Interviewer: What surface does the binder cover on this target, an HTH merR-type domain-containing protein from Bacillota?

The target sequence is: MYTISQFSKLCGLTVKALRYYDTEGLLKPSFRKAENQYRYYNDEDLKTAQMIQYLRSLEFTIMEIKDILDNNEGEDLSYIL

The starting nanobody, numbered sequentially along its chain, is: QVQLVESGGGLVQAGGTLKLSCAASGSISDFIMLAWYRQAPGKQRELVASIILGVLTIYADSVKGRFTISKDNAENTLYLRMNSLKPEDTAVYYCKARIKVRGPIEEYWGQGTQVTVSS

The predicted pose of the binder on its target:
């Protein structure tokens, strides 16, 4: 499990981008601690972040990436990387 | 520059079938995205179906189970097979491509083909 700061360093997205992706429903943290509402991410979230970054580099919009991920929910898409 | 030309539209009774084609002027094997959009009178253009990175498919909820997107790399053609057509499927259907060859990513649209479904 990673805090948002640790996850930002690991995946290369800024903390601001990660907060935005949470708000837009593109990449949500695995959970939030009840006592402080801090965001926590896991290794599966890292795979998702890498996929999002790849698709963004191909100029897919956030809406398009949400559609891709929703249509392929539960599948490991890392083979297209 | 890539040219996209749609064909196969027409008038069909509800419950009928049509197969749309989109011929590309060049190889489609490296396309980032090939897609069908449609626009009905007075409405915004909407995604119908797409093939992404040659392998991932997306369908709008309204067409799932009725429409099938496919492509033929040898013929450089994208297809949309439309079964169980309904009057609400009436629209101009457009082909869209997103490509990257050696420069910036570029998008191309066809001129559209009319599909009219009568009750």

Designer: It covers a mostly helical patch, where the target's hydrophobic Leu58, Phe60, Ile68 and Ile80 lie beside its acidic Glu59, Glu64 and Asp67. The nanobody meets it mainly with nonpolar side chains, many from CDR2. All structures and binding changes here are computed rather than measured, reflecting how a structure prediction model rates each mutant's interface.

Interviewer: With the starting nanobody as our baseline, what happens with Tyr59 to Arg in CDR2 and Arg98 to Phe in CDR3?

Designer: The pair is predicted to weaken binding. Binder Tyr59 only grazes target Asn71, but Arg98 forms a salt bridge with the target's Glu64, hydrogen-bonds to its Glu59 backbone and rests on its Phe60. The mutant cannot be placed reliably. Phenylalanine can make neither polar interaction, a plausible cost, though the two substitutions are not separated.

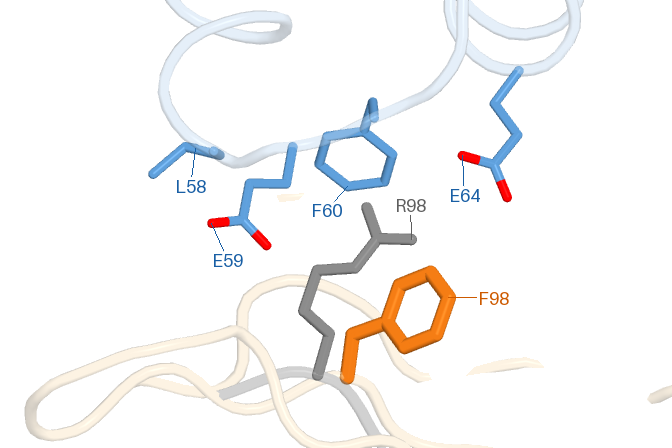
Binder Arg98 to Phe, with the old side chain gray, the new one orange, and target Leu58, Glu59, Phe60 and Glu64 blue. Dashes in these pictures mark polar contacts in a single prediction; the text counts only contacts that most of the models share.

Interviewer: What about Thr57 to Arg, in CDR2?

Designer: Predicted binding is essentially unchanged, and the baseline stays. Threonine brushes target Asn71 and Asn72, while arginine brushes only Asn72, so the longer, charged side chain seems to find no useful partner.

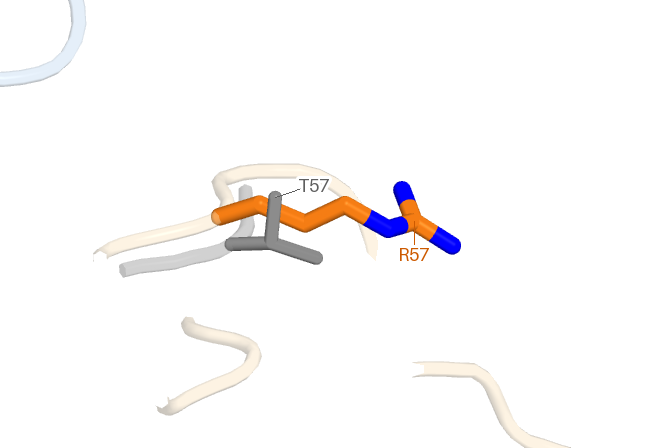
Binder Thr57 to Arg, with no target residue near enough to draw.

Interviewer: And Ile58 to Asp in CDR2, together with Arg98 to Tyr?

Designer: The modelled interface deteriorates sharply, leaving no dependable pose. Binder Ile58 normally lies against target Asp67, Ile68 and Asn71. Aspartate would replace that nonpolar contact with a negative charge near another, while tyrosine would forfeit the salt bridge to target Glu64. Either could contribute.

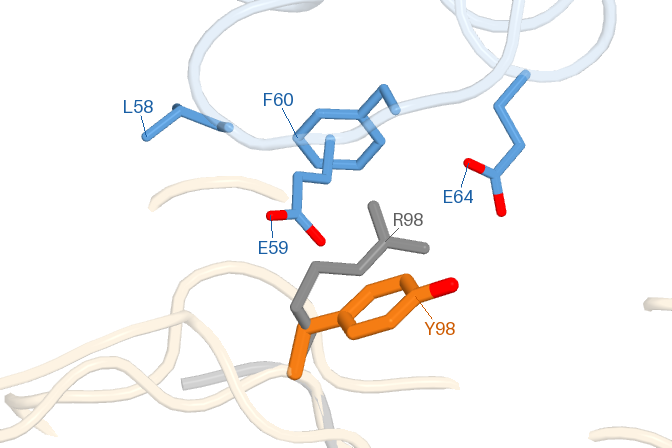
Binder Arg98 to Tyr, overlaid on the baseline pose beside target Leu58, Glu59, Phe60 and Glu64.

Interviewer: How do Leu56 to Met and Tyr59 to Arg fare, both in CDR2?

Designer: This mutant is predicted to bind better and becomes the baseline. Where Leu56 touches only target Ile80, methionine also reaches the target's Ile68, Asn72 and Leu77. Binder Arg59, like the tyrosine, just skims target Asn71. Elsewhere, binder Leu53 gains contact with target Tyr54, and the backbone of binder Thr57 hydrogen-bonds to target Asn72. Methionine's flexible reach is an attractive explanation, but the gain belongs to the pair.

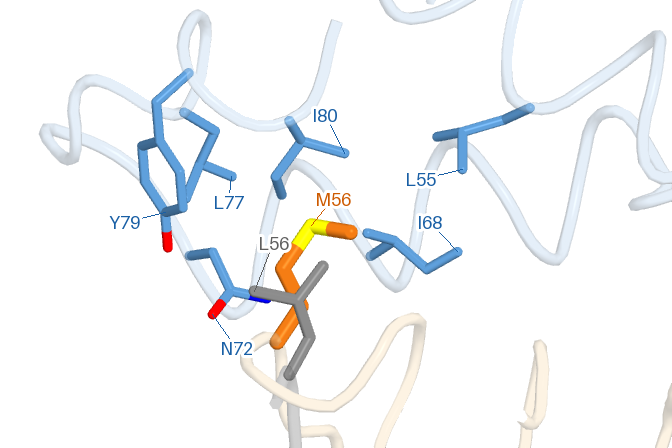
Binder Leu56 to Met among target residues including Ile68, Asn72, Leu77 and Ile80.

Interviewer: From there, what do Ile52 to Leu and Leu53 to Tyr do in the same loop?

Designer: They are predicted to diminish binding greatly. In the baseline, binder Ile52 sits on target Phe60 and Ile68, and binder Leu53 on target Tyr54 and Leu58. The mutant has no trustworthy pose, so I can only infer that shifted branching, a bulky ring or both spoil a close hydrophobic fit.

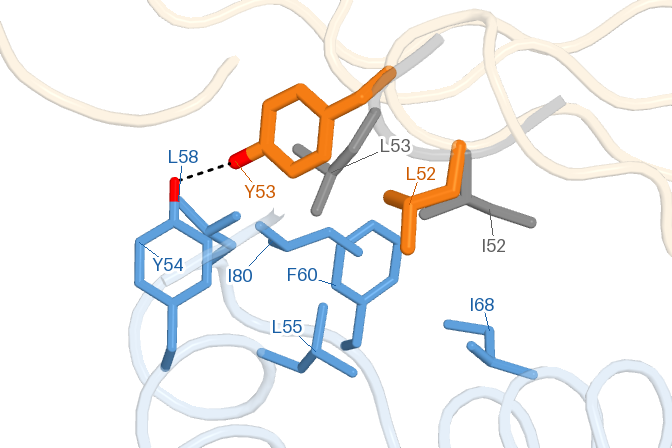
Binder Ile52 to Leu and Leu53 to Tyr, near target Tyr54, Leu58, Phe60 and Ile68.

Interviewer: Suppose Leu53 to Tyr comes with Arg98 to Met instead?

Designer: The predicted effect is strongly negative, and the binder's placement is again uncertain. Methionine keeps much of arginine's length but has no charge to pair with target Glu64. Tyrosine may also crowd target Tyr54 and Leu58, although neither mutant containing it isolates its effect.

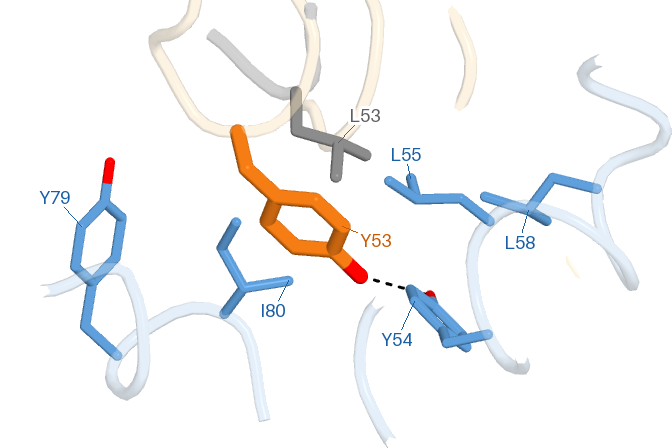
Binder Leu53 to Tyr, with target Tyr54, Leu55, Leu58, Tyr79 and Ile80.

Interviewer: What does Arg98 to Leu do by itself?

Designer: It is predicted to weaken binding. Arginine lies against target Phe60 and pairs with target Glu64, whereas leucine holds no consistent contact. This suggests that the position needs reach and a polar or charged tip, and that hydrophobicity alone is insufficient.

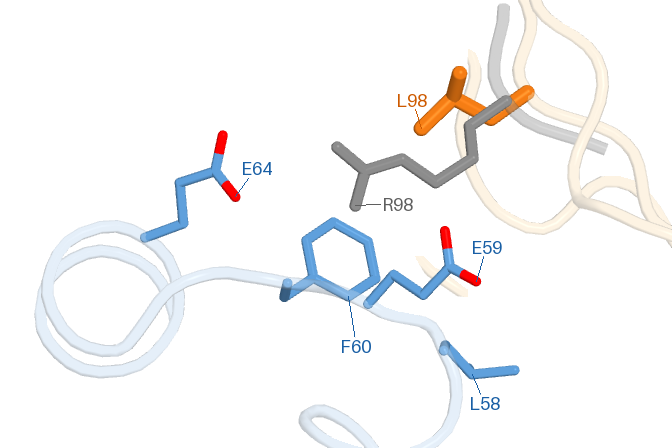
Binder Arg98 to Leu, beside target Leu58, Glu59, Phe60 and Glu64.

Interviewer: And Ile52 to Val with Arg98 to Lys?

Designer: The modelled interface improves, and both substitutions join the baseline. Valine is smaller but keeps isoleucine's branching near the backbone and its contacts with target Phe60 and Ile68. Lysine gives up the salt bridge to target Glu64, instead hydrogen-bonding to the target backbone at Leu58 and Glu59 while lying along Glu59 and Phe60. Backbone carbonyls are good partners for its charged amine, so that particular salt bridge appears dispensable. How the two substitutions share the gain is unresolved.

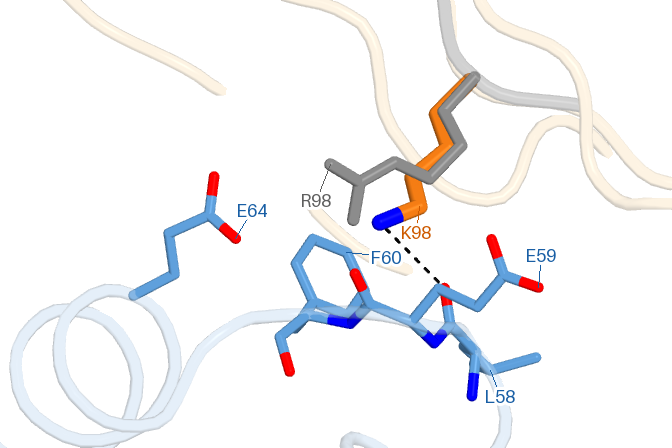
Binder Arg98 to Lys, beside target Leu58, Glu59, Phe60 and Glu64.

Interviewer: How does Leu53 to Met turn out?

Designer: The mutant is predicted to bind much worse. Methionine keeps the contacts with target Tyr54 and Leu58 and adds Ile80, while binder Val55 picks up target Tyr79. However, binder Lys98 loses its hydrogen bond to the target's Leu58 backbone and its packing against Glu59. The longer side chain may shift the binder at the expense of CDR3.

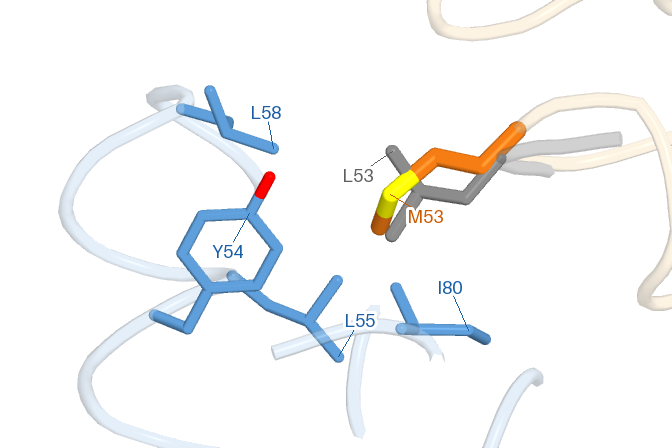
Binder Leu53 to Met, with target Tyr54, Leu55, Leu58 and Ile80.

Interviewer: What about Leu53 to Gly?

Designer: That is predicted to weaken binding severely, and no reliable pose emerges. Glycine removes the side chain that covers target Tyr54 and Leu58, and it may also loosen CDR2.

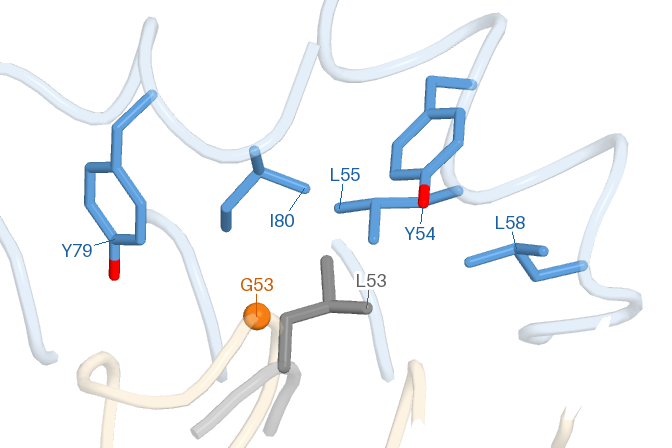
Binder Leu53 to Gly, with target Tyr54, Leu55, Leu58, Tyr79 and Ile80.

Interviewer: And Thr57 to Pro?

Designer: The modelled interface deteriorates badly, with no settled placement. In the baseline, binder Thr57 hydrogen-bonds to target Asn72 through its backbone. Proline lacks an amide hydrogen and restricts backbone shape, so it could disrupt that bond or bend the loop. Arginine, tolerated here in the starting design, imposes neither constraint.

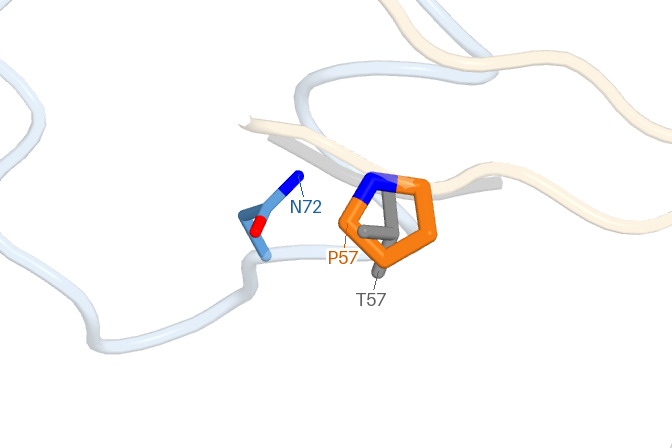
Binder Thr57 to Pro, next to target Asn72.

Interviewer: What comes of Ile58 to Val?

Designer: It is predicted to boost binding and is carried into the baseline. Valine touches the same target residues as isoleucine: Asp67, Ile68 and Asn71. Being one carbon smaller, it may sit more comfortably, but the contacts themselves do not explain the gain.

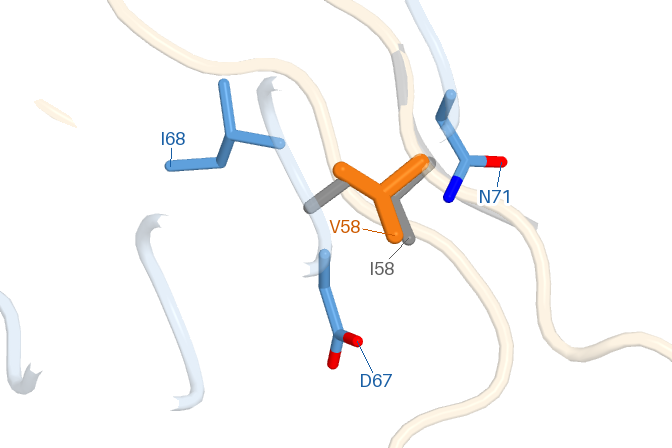
Binder Ile58 to Val, with target Asp67, Ile68 and Asn71.

Interviewer: In CDR3, how about Lys98 to Leu plus Ile105 to Asn?

Designer: Together they are predicted to diminish binding steeply, and the pose becomes uncertain. Leucine's side chain cannot reproduce lysine's hydrogen bonds to the target backbone at Leu58 and Glu59. Binder Ile105 leans on those same residues, and polar asparagine would probably cover them less well.

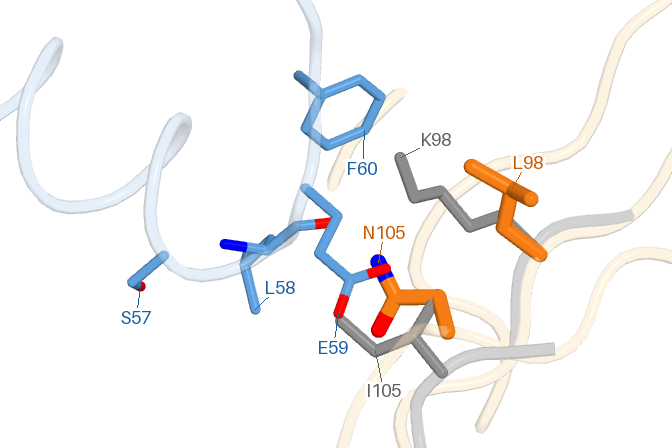
Binder Lys98 to Leu and Ile105 to Asn, overlaid on the baseline pose with target Ser57, Leu58, Glu59 and Phe60.

Interviewer: What is the effect of Val52 to Met?

Designer: The predicted effect is heavily negative. Valine fits against target Phe60 and Ile68, while the methionine mutant cannot be placed with confidence. Since isoleucine also fits, and leucine appears only in an unfavorable pair, I infer a preference for compact, beta-branched side chains.

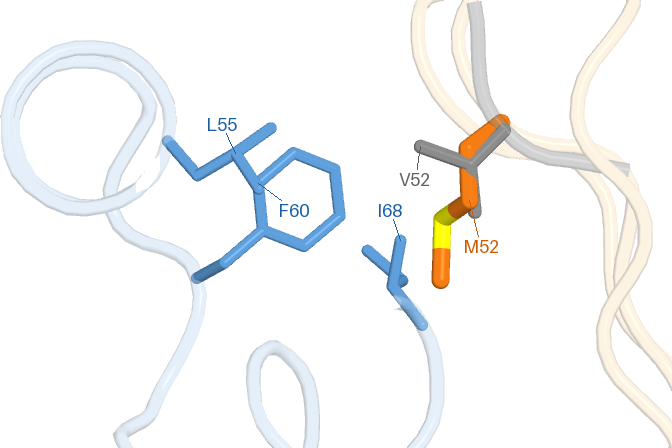
Binder Val52 to Met, with target Leu55, Phe60 and Ile68.

Interviewer: And Ile32 to Ser in CDR1, combined with Leu53 to Pro?

Designer: This mutant is predicted to bind far worse and has no clear pose. Binder Ile32 normally covers target Leu58 and Phe60, and binder Leu53 covers target Tyr54 and Leu58. Serine offers little nonpolar surface and proline may distort CDR2, so both could undermine packing around the same target leucine.

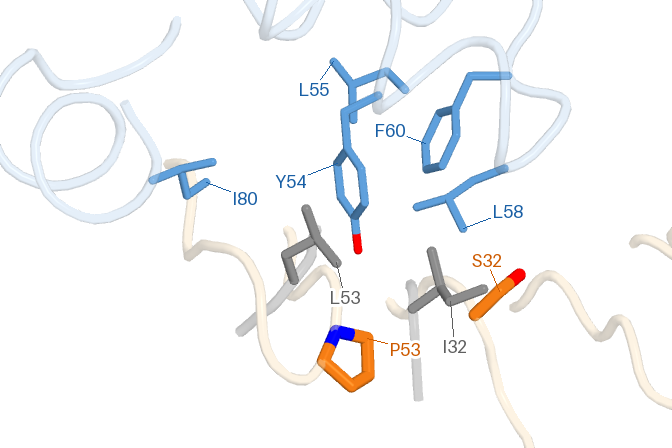
Binder Ile32 to Ser and Leu53 to Pro, near target Tyr54, Leu58 and Phe60.

Interviewer: How does Leu53 to Ser do alone?

Designer: It is predicted to weaken binding markedly, again without a dependable pose. A small hydroxyl-bearing side chain is probably a poor replacement for leucine against target Tyr54 and Leu58.

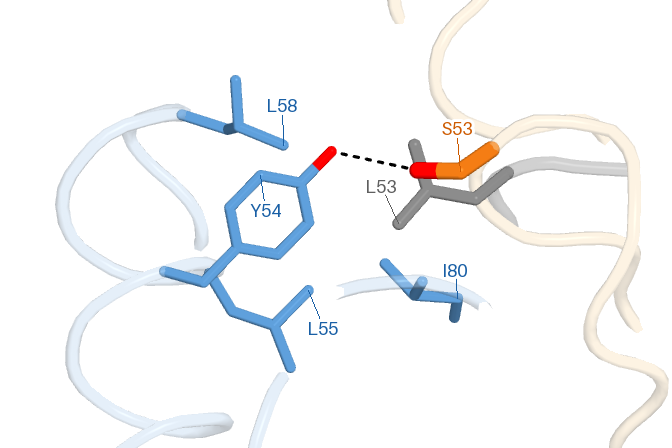
Binder Leu53 to Ser, with target Tyr54, Leu55, Leu58 and Ile80.

Interviewer: And Leu53 to Phe?

Designer: The modelled interface deteriorates greatly. The ring retains target Tyr54 and Leu58 and adds Leu55 and Ile80, and binder Lys96 gains a salt bridge with target Glu64. Meanwhile, binder Val55 trades target Ile80 for Tyr79, and binder Lys98 stops packing against target Glu59. As with methionine, the extra reach seems to disturb the surrounding fit, so touching more of the target need not help.

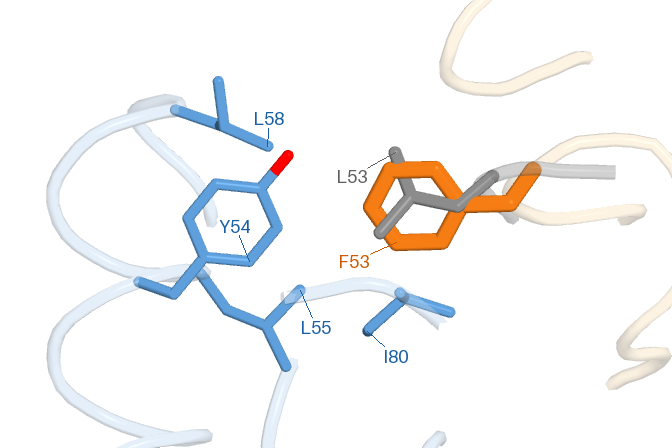
Binder Leu53 to Phe, with target Tyr54, Leu55, Leu58 and Ile80.

Interviewer: What does Ile28 to Ser do in CDR1?

Designer: Predicted binding stays about level, and the substitution is not kept. Neither side chain makes lasting contact with the target. Binder Met56 loses its contact with target Ile80, apparently at little cost.

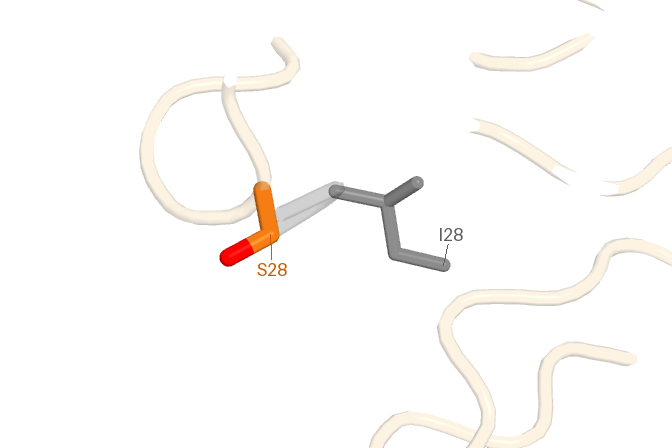
Binder Ile28 to Ser, with no target residue close enough to show.

Interviewer: What about Leu53 to Gly with Ile105 to Leu?

Designer: The pair is predicted to diminish binding drastically, leaving no reliable placement. Glycine alone already has a similar effect, probably by uncovering target Tyr54 and Leu58. That leaves open whether leucine could replace binder Ile105 against target Leu58 and Glu59.

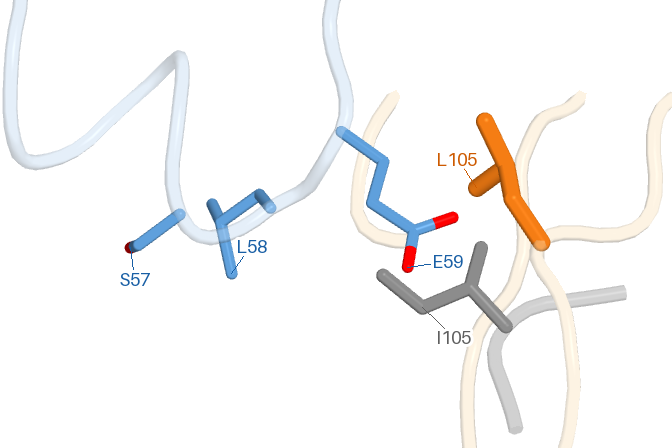
Binder Ile105 to Leu, with target Ser57, Leu58 and Glu59.

Interviewer: Which design comes out best overall?

Designer: The baseline carrying Ile52 to Val, Leu56 to Met, Ile58 to Val, Tyr59 to Arg and Arg98 to Lys. It is predicted to bind far better than the start, with a confidently modelled interface in which the backbone of binder Arg59 also hydrogen-bonds to target Asn71.

Its sequence is: QVQLVESGGGLVQAGGTLKLSCAASGSISDFIMLAWYRQAPGKQRELVASIVLGVMTVRADSVKGRFTISKDNAENTLYLRMNSLKPEDTAVYYCKAKIKVRGPIEEYWGQGTQVTVSS

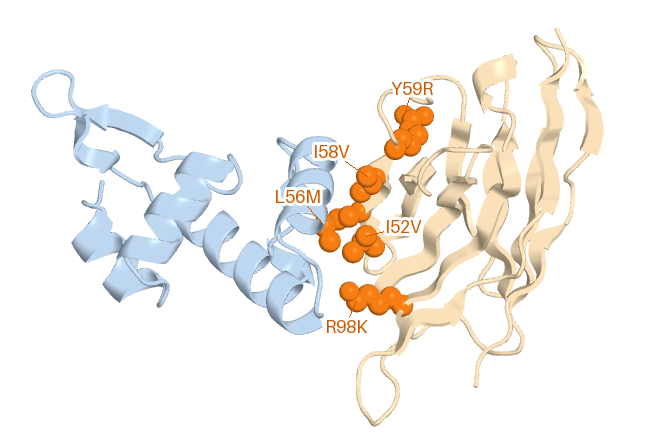
The whole final complex, with the target pale blue, the binder pale orange and side chains that differ from the start as orange spheres.

Interviewer: So what does this target want from a binder?

Designer: The predictions favor closely sized hydrophobic side chains. Binder Ile32, Met33 and Val52 gather around target Phe60, while binder Ile105 covers target Leu58 and Glu59. In CDR2, they favor leucine at 53 against target Tyr54 and Leu58, valine at 55 on target Ile80, and valine at 58 against target Asp67, Ile68 and Asn71. Methionine at 56, introduced as part of a pair, spans target Ile68, Leu77 and Ile80.

For polar contacts, they favor a long, positively charged side chain at binder position 98, with lysine reaching the target backbone at Leu58 and Glu59, and a CDR2 backbone free to hydrogen-bond with target Asn71 and Asn72. On the binder, they argue against uncharged replacements at 98, proline at 57, methionine at 52 and, less certainly, aspartate at 58. Above all, they favor keeping Leu53, where smaller, polar, longer and aromatic replacements are each predicted to weaken binding sharply.